# Substitutions in a nanobody designed against NifW

The target was the nitrogenase-stabilizing/protective protein NifW from Anaeromyxobacter.

Target sequence: MGRALEAVRKLDLPRLFAYFGVEADLQRVEASRPAIAARFDAEVRELVRLCPALRERERFTLLREALRLAYEVGTRTVEGAGAAR

Starting nanobody, numbered sequentially: QVQLVESGGGLVQAGGSLRLSCAASERTFSIWSMGWFRQAPGKEREFVAAILLSIGITDYADSVKGRFTISRDNNKNTISLQMNSLKPEDTAVYYCAARRRLSSDYSEGTFDHWGQGTQVTVSS

In silico complex, binder last:
Amino acid sequence: MGRALEAVRKLDLPRLFAYFGVEADLQRVEASRPAIAARFDAEVRELVRLCPALRERERFTLLREALRLAYEVGTRTVEGAGAAR
Amino acid sequence: QVQLVESGGGLVQAGGSLRLSCAASERTFSIWSMGWFRQAPGKEREFVAAILLSIGITDYADSVKGRFTISRDNNKNTISLQMNSLKPEDTAVYYCAARRRLSSDYSEGTFDHWGQGTQVTVSS
Repeated sequence: MGRALEAVRKLDLPRLFAYFGVEADLQRVEASRPAIAARFDAEVRELVRLCPALRERERFTLLREALRLAYEVGTRTVEGAGAAR
Repeated sequence: QVQLVESGGGLVQAGGSLRLSCAASERTFSIWSMGWFRQAPGKEREFVAAILLSIGITDYADSVKGRFTISRDNNKNTISLQMNSLKPEDTAVYYCAARRRLSSDYSEGTFDHWGQGTQVTVSS
């Protein structure tokens, strides 16, 4: 019954940035959308497995950080011409 | 590039306590977790404890639960391992490790950065 996990299941990627309050250039998000989404989905699966009993505030914080990291890694991979990472 | 520097190892009597510290050299890298591994002579390196740096959630190997406590300091660049009720079987080289990924697997292959290790010796 976690609000943050419901948002992850229901919202598309651009709306997730707004929900979690993660700064992102939406044109860069669209340009790197598959990479960001794939990384975020993997991180969410591990988060649910690793931390099943989090309070809602803690879950929100971790999902926000997962989205931020997925954005950073996904945009760097696409824009960096395939350099390391 | 992250460099990890351990300190605090030494010789202690059984039942005693030691506190290890590990400082990460770089703050701009996205590190999800840091932790401790140990290796006794003739044995494989084994997981001891880990902490998620963002919210401080911890995990421990069964052999150290209740005796060891991992913590982070306020700047999140340094972790510590408080080791209480030490036993001779805790004797090992203790390594600080860090990783940039979330994983429920604590195998050493999931950690990207390693310190050089600090010796802990627990005498009878």

All structures and outcomes below came from computational prediction, not from laboratory measurement.

## I57Y and R101Y

The first candidate placed tyrosines at I57 in the nanobody's CDR2 and R101 in CDR3. Neither original residue had assignable contacts, because the starting design could not be reliably positioned on NifW. The pair was predicted to improve binding and was carried forward. Y57 lay against target A53 and L54, and Y101 against target R39, E43 and L69. The rings may have supplied broad packing surfaces, although their separate contributions were unresolved.

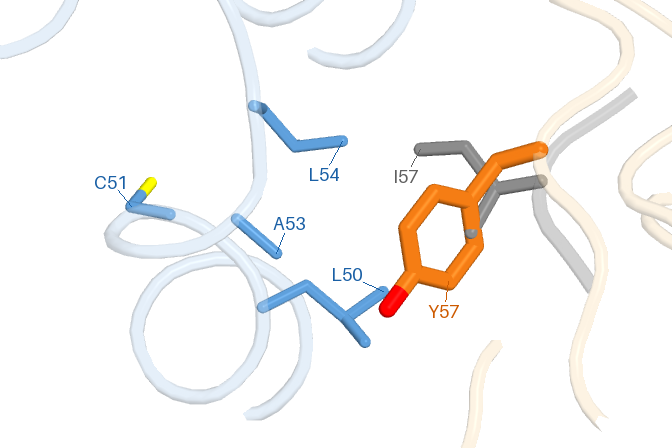
I57Y near target L50, C51, A53 and L54, with the old side chain in gray, the new one in orange and target residues in blue. The close-ups each come from a single predicted structure, whose polar contacts are dashed; the text goes by what most predictions agree on, which may be fewer bonds.

## F29Y and L102K

F29 in CDR1 grazed target E72 and R76. L102 in CDR3 hydrogen-bonded through its backbone to target E43 and rested against E46, L47 and L50. Substituting both gave a large predicted loss, with no dependable binding mode. A charged lysine may have suited the target's leucines poorly, but the hydroxyl added at position 29 could also have contributed.

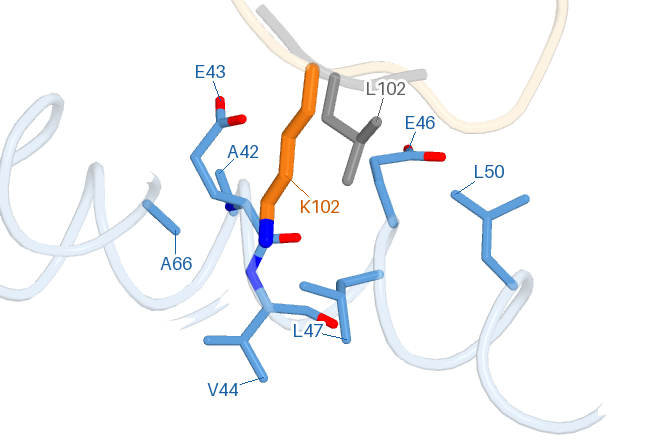
L102K, overlaid on the earlier design's pose, near target E43, E46, L47 and L50.

## L52D and I55E

This candidate introduced acids at CDR2 residues L52, which contacted target L62, and I55, which contacted target E58, T61 and L62. It was predicted to impair binding severely and could not be placed with confidence. Carboxylates are costly to bury against a leucine, and target E58 may also have repelled the new glutamate.

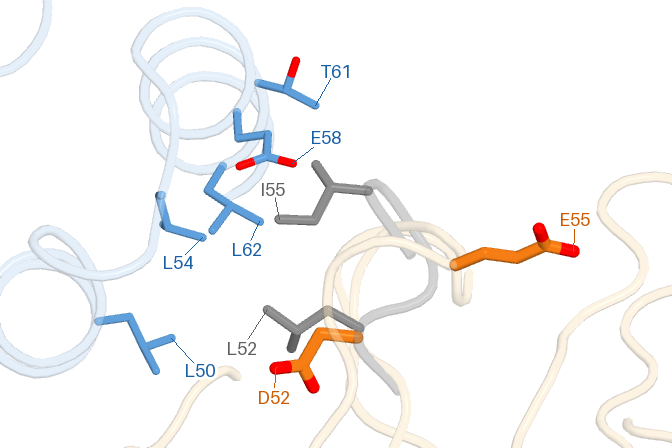
L52D and I55E, overlaid on the earlier design's pose, near target L50, E58, T61 and L62.

## Y101F

Y101F removed the hydroxyl from the ring that lay against target R39, E43 and L69. The result was a predicted loss. F101 kept only a faint contact with R39, and nanobody Y57 lost its packing against target A53. The polar tip may have helped seat the ring among charged residues, although no specific hydrogen bond had been identified.

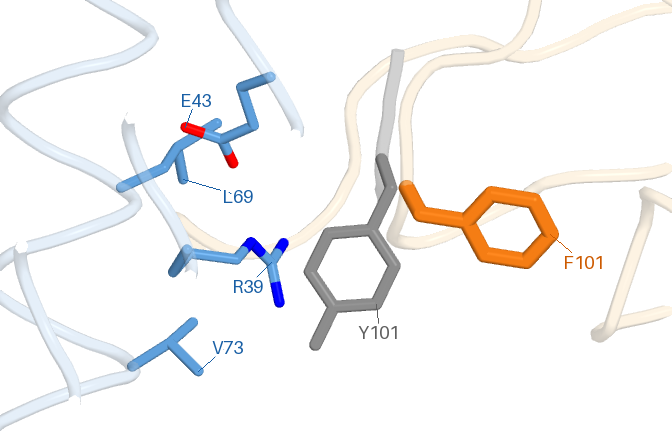
Y101F near target R39, E43, L69 and V73.

## I55N

Asparagine replaced I55, which sat against target E58, T61 and L62. This single substitution was predicted to be highly damaging, leaving the nanobody's position uncertain. Since even an uncharged amide failed, the site probably depended on nonpolar packing.

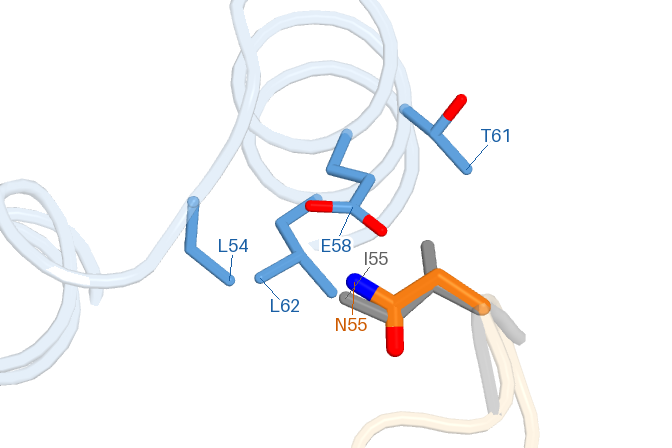
I55N, overlaid on the earlier design's pose, near target L54, E58, T61 and L62.

## L102M and S104G

Both substitutions fell in CDR3. L102 contacted target E43, E46, L47 and L50, while S104 hydrogen-bonded to target E46 through backbone and side chain and leaned on R49. A large predicted loss followed, and no reliable complex emerged. Glycine removed the hydrogen-bonding hydroxyl and methionine exchanged a branched side chain for a more flexible one, so either could have unsettled the loop.

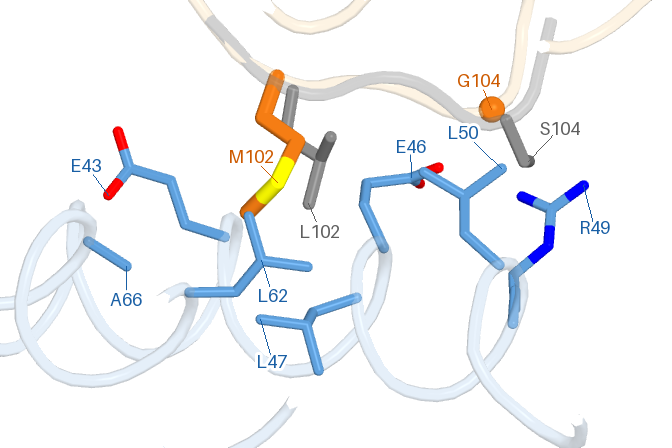
L102M and S104G near target E43, E46, L47, R49 and L50.

## I31R

Arginine was introduced at I31, a CDR1 residue with no consistent target contact. The substitution was predicted to be advantageous, and this candidate became the best design so far. R31 lay along target E65 and formed a salt bridge with E72. Its length and positive charge apparently let it engage an acidic stretch of helix that isoleucine had left unused.

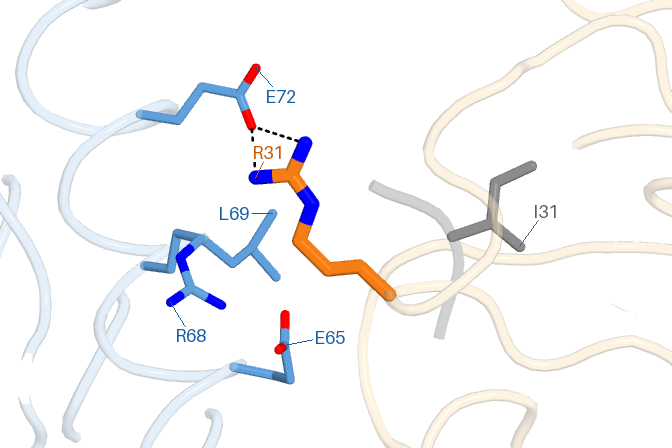
I31R near target E65, R68, L69 and E72.

## S54Y and L102Y

Tyrosines replaced S54 in CDR2, which only brushed target T61, L62 and E65, and L102, which now contacted target E43, E46 and L47. Together they were predicted to be very harmful, and the binding mode became indeterminate. One or both rings may have been too bulky to fit against the target helices.

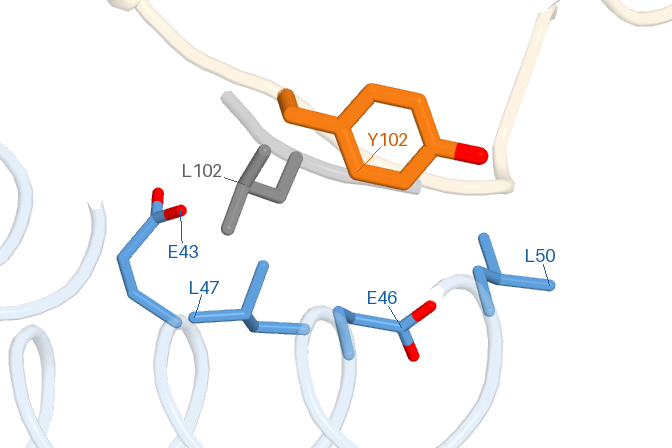
L102Y near target E43, E46, L47 and L50.

## S54I

Nanobody S54, with its marginal contacts to target T61, L62 and E65, was next changed to isoleucine. Predicted binding was essentially unchanged, and the substitution was not adopted at this step. I54 made fuller contact with T61 and E65. The site evidently had room for a branched nonpolar group, but the extra packing alone brought no clear benefit.

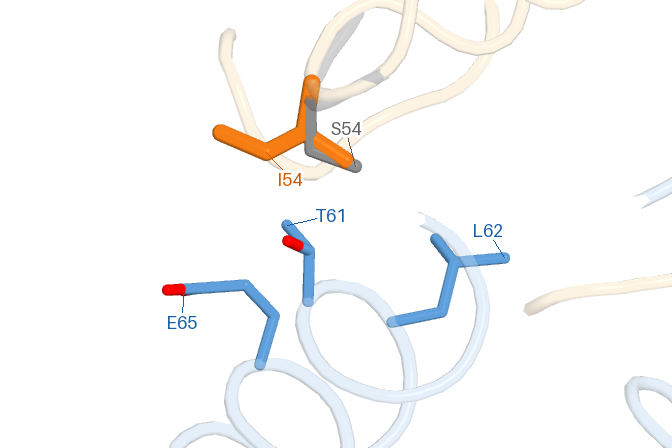
S54I near target T61, L62 and E65.

## L52F and L102M

This candidate exchanged two nanobody leucines for other hydrophobic residues: L52, beside target L62, and L102, beside target E43, E46 and L47. It was predicted to impair binding greatly and had no well-defined placement. Hydrophobicity alone therefore seemed insufficient, with shape probably mattering at one or both sites. L102M had again appeared with a partner, so its own effect remained unknown.

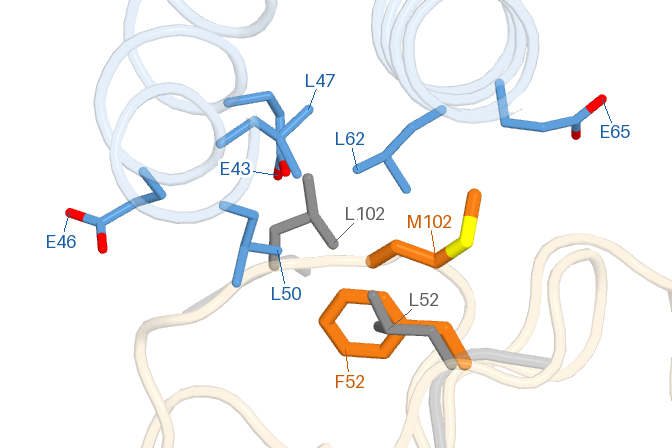
L52F and L102M near target E43, E46, L47, L50 and L62.

## Y101S

Y101S put a small hydroxyl-bearing residue in place of the tyrosine contacting target R39, E43 and L69. The predicted loss was large, and the complex could no longer be modelled reliably. Taken with Y101F, this suggested that the site needed both the ring and its hydroxyl, with the smaller serine unable to span the same surface.

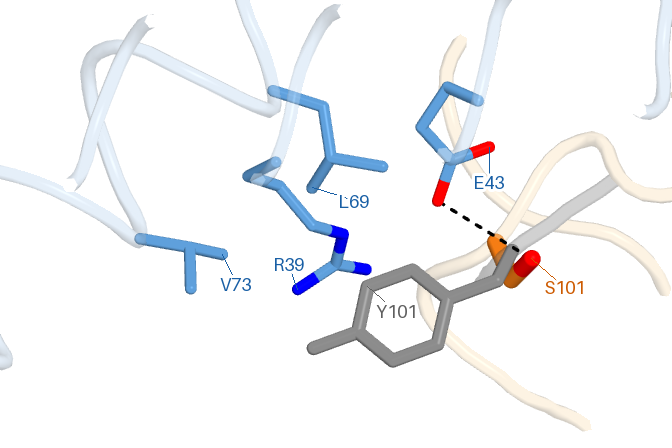
Y101S near target R39, E43, L69 and V73.

## L52D

Aspartate was tested alone at nanobody L52, the neighbor of target L62. It was predicted to be strongly damaging and gave no trustworthy binding mode. L52D was thus sufficient for a loss like that seen when it accompanied I55E, probably because it put a charge into a nonpolar contact.

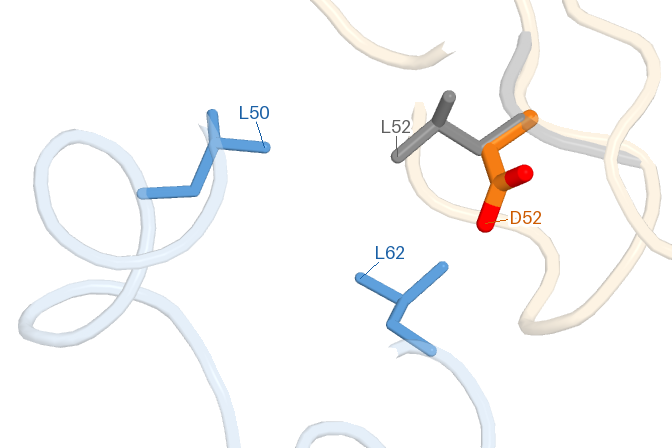
L52D, overlaid on the earlier design's pose, near target L50 and L62.

## S54N and L102I

Asparagine replaced S54, at the edge of target T61, L62 and E65, and isoleucine replaced L102, against target E43, E46 and L47. The combination produced a large predicted loss, with the nanobody's placement unresolved. Isoleucine branches closer to the backbone than leucine and might have disturbed the backbone hydrogen bond to E43, but an effect of N54 could not be excluded.

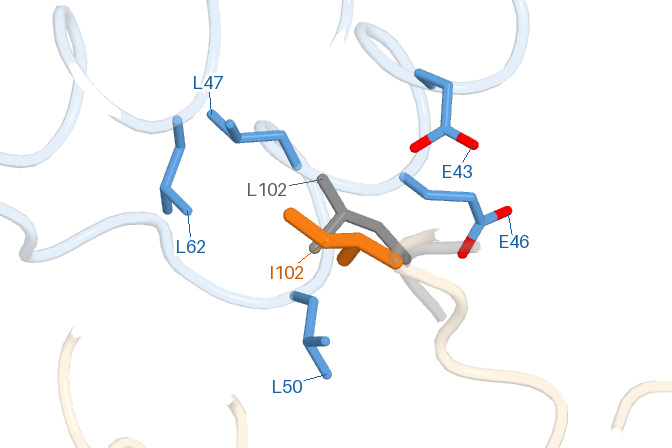
L102I near target E43, E46, L47 and L50.

## R100N and Y101R

In CDR3, R100 sat close to the similarly charged target R76, and Y101 covered target R39, E43 and L69. Changing them to asparagine and arginine, respectively, was predicted to impair binding markedly. N100 only skimmed R39 and L69, and R101 only skimmed R39 and E43. Any relief of repulsion at position 100 may have been outweighed by losing the tyrosine, consistent with the other substitutions at 101.

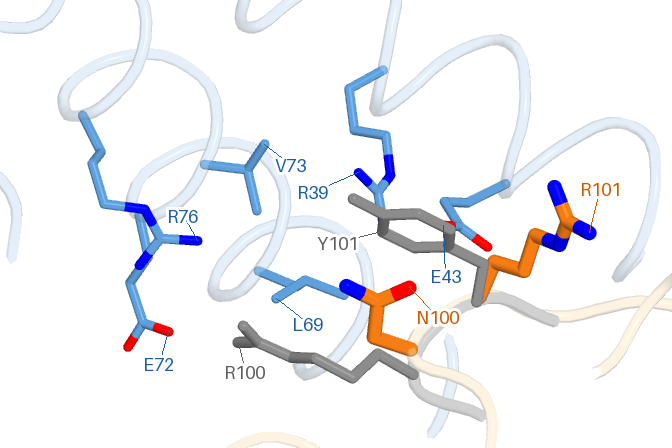
R100N and Y101R near target R39, E43, L69, E72 and R76.

## R31N and S104K

This pair replaced R31, which contacted target E65 and paired with E72, and S104, which hydrogen-bonded to target E46 and touched R49. It was predicted to be highly harmful, and no credible arrangement of the complex remained. Asparagine could not preserve the salt bridge, while lysine lacked serine's hydroxyl and may have been repelled by R49. The two effects were not separated.

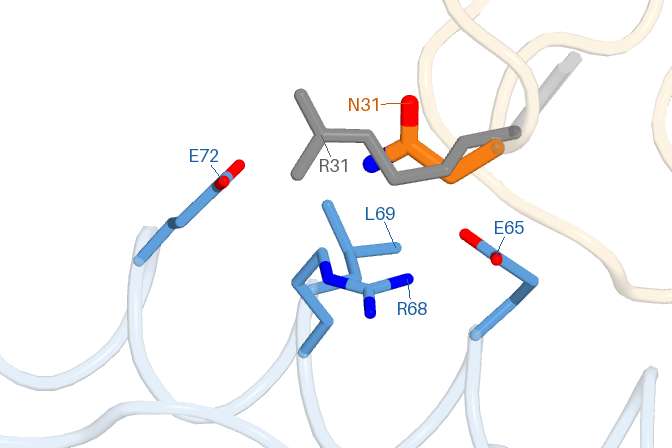
R31N near target E65, R68, L69 and E72.

## I55F and S103H

I55, against target E58, T61 and L62, became phenylalanine, and CDR3 residue S103, in slight contact with target E46, became histidine. The outcome was a large predicted loss. F55 contacted target L54, E58 and L62 but not T61, and nanobody Y57 lost its contact with L54. H103 still only grazed E46. The phenyl ring may have crowded Y57, although histidine's share of the loss was unknown.

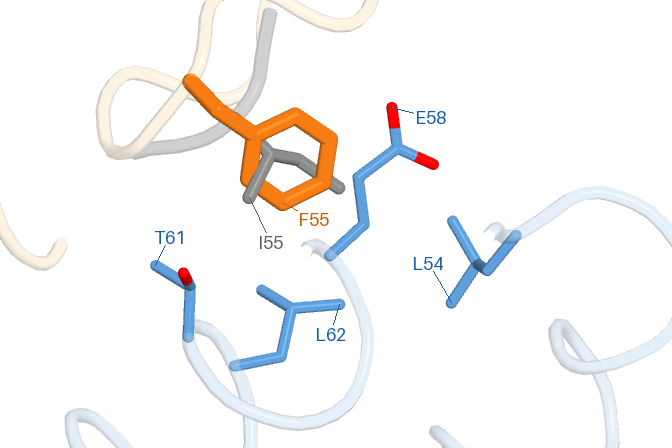
I55F near target L54, E58, T61 and L62.

## R31T and S103Q

Threonine replaced R31, the partner of target E65 and E72, and glutamine replaced S103, on the fringe of target E46. The candidate was predicted to impair binding. T31 retained contact with E65 but not the E72 salt bridge, Q103 remained peripheral, and nanobody L52 no longer lay against target L62. Loss of the ion pair was a plausible cause, given the earlier predicted gain from I31R, though S103Q was not tested alone.

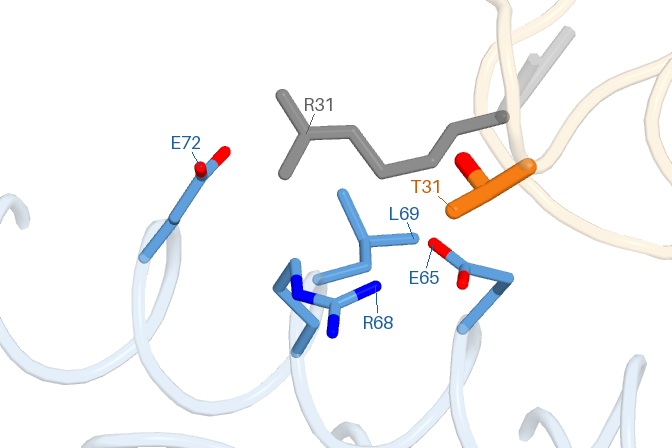
R31T near target E65, R68, L69 and E72.

## L52I and S54I

Isoleucines were placed in CDR2 at L52, which contacted target L62, and S54, which brushed target T61, L62 and E65. This candidate was predicted to improve binding, and both substitutions were kept. I54 again lay against T61 and E65, whereas I52 touched target L50 and L62 only lightly. Because S54I alone had been neutral, L52I appeared to contribute, either independently or together with I54. Its sparse contacts did not explain the gain.

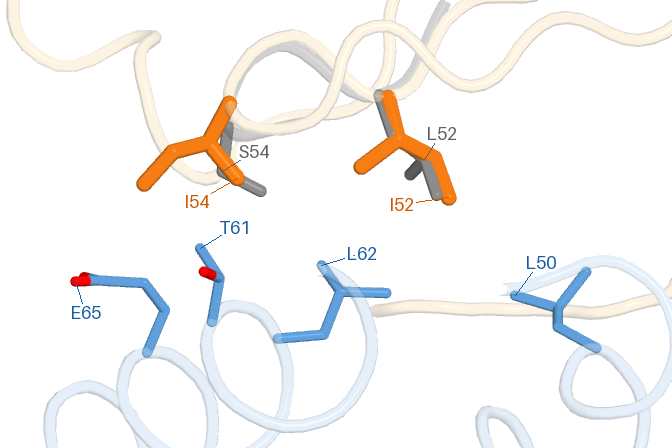
L52I and S54I near target L50, T61, L62 and E65.

## Final design

The best design overall carried I31R, L52I, S54I, I57Y and R101Y. It showed a large predicted gain over the start, with an interface modelled at moderate confidence.

Final sequence: QVQLVESGGGLVQAGGSLRLSCAASERTFSRWSMGWFRQAPGKEREFVAAIILIIGYTDYADSVKGRFTISRDNNKNTISLQMNSLKPEDTAVYYCAARRYLSSDYSEGTFDHWGQGTQVTVSS

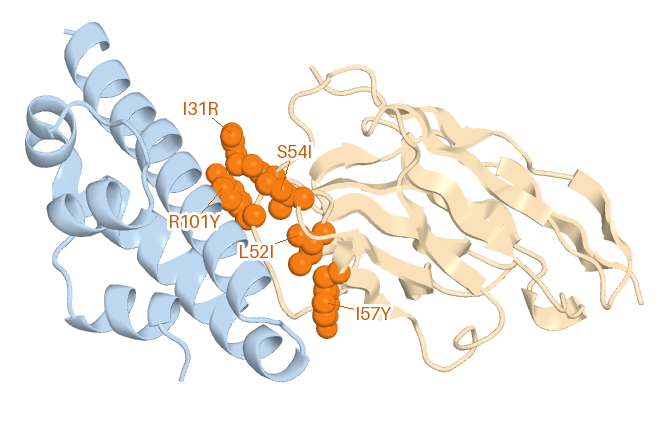
The final complex, with the target in pale blue, the nanobody in pale orange and side chains differing from the start as orange spheres.

## What the predictions favored

On this largely helical surface of NifW, the predictions favored nonpolar and aromatic packing combined with well-placed polar partners for the target's glutamates. In CDR1, they favored a long, positive side chain at position 31, where arginine formed salt bridges with both target E65 and E72 in the final model. In CDR2, they favored branched aliphatic residues near target T61 and L62, namely I55 and the I52 and I54 pair, with Y57 covering target L50, A53 and L54.

In CDR3, tyrosine was preferred at 101, across target R39, E43 and L69. L102 contacted target L47 and hydrogen-bonded through its backbone to E43, while S104 hydrogen-bonded to target E46. Every candidate altering either of these two showed a large predicted loss, but each carried a second substitution, so the case for keeping leucine and serine was indirect. Nanobody R100 remained near target R76, and whether removing that like-charge pairing alone would help was untested.

The predictions most clearly disfavored aspartate at nanobody position 52, a polar residue at 55, and removal of either the ring or the hydroxyl at 101. Paired substitutions also argued, less directly, against aromatic bulk at 52, 54, 55 or 102 and against short, neutral residues at 31.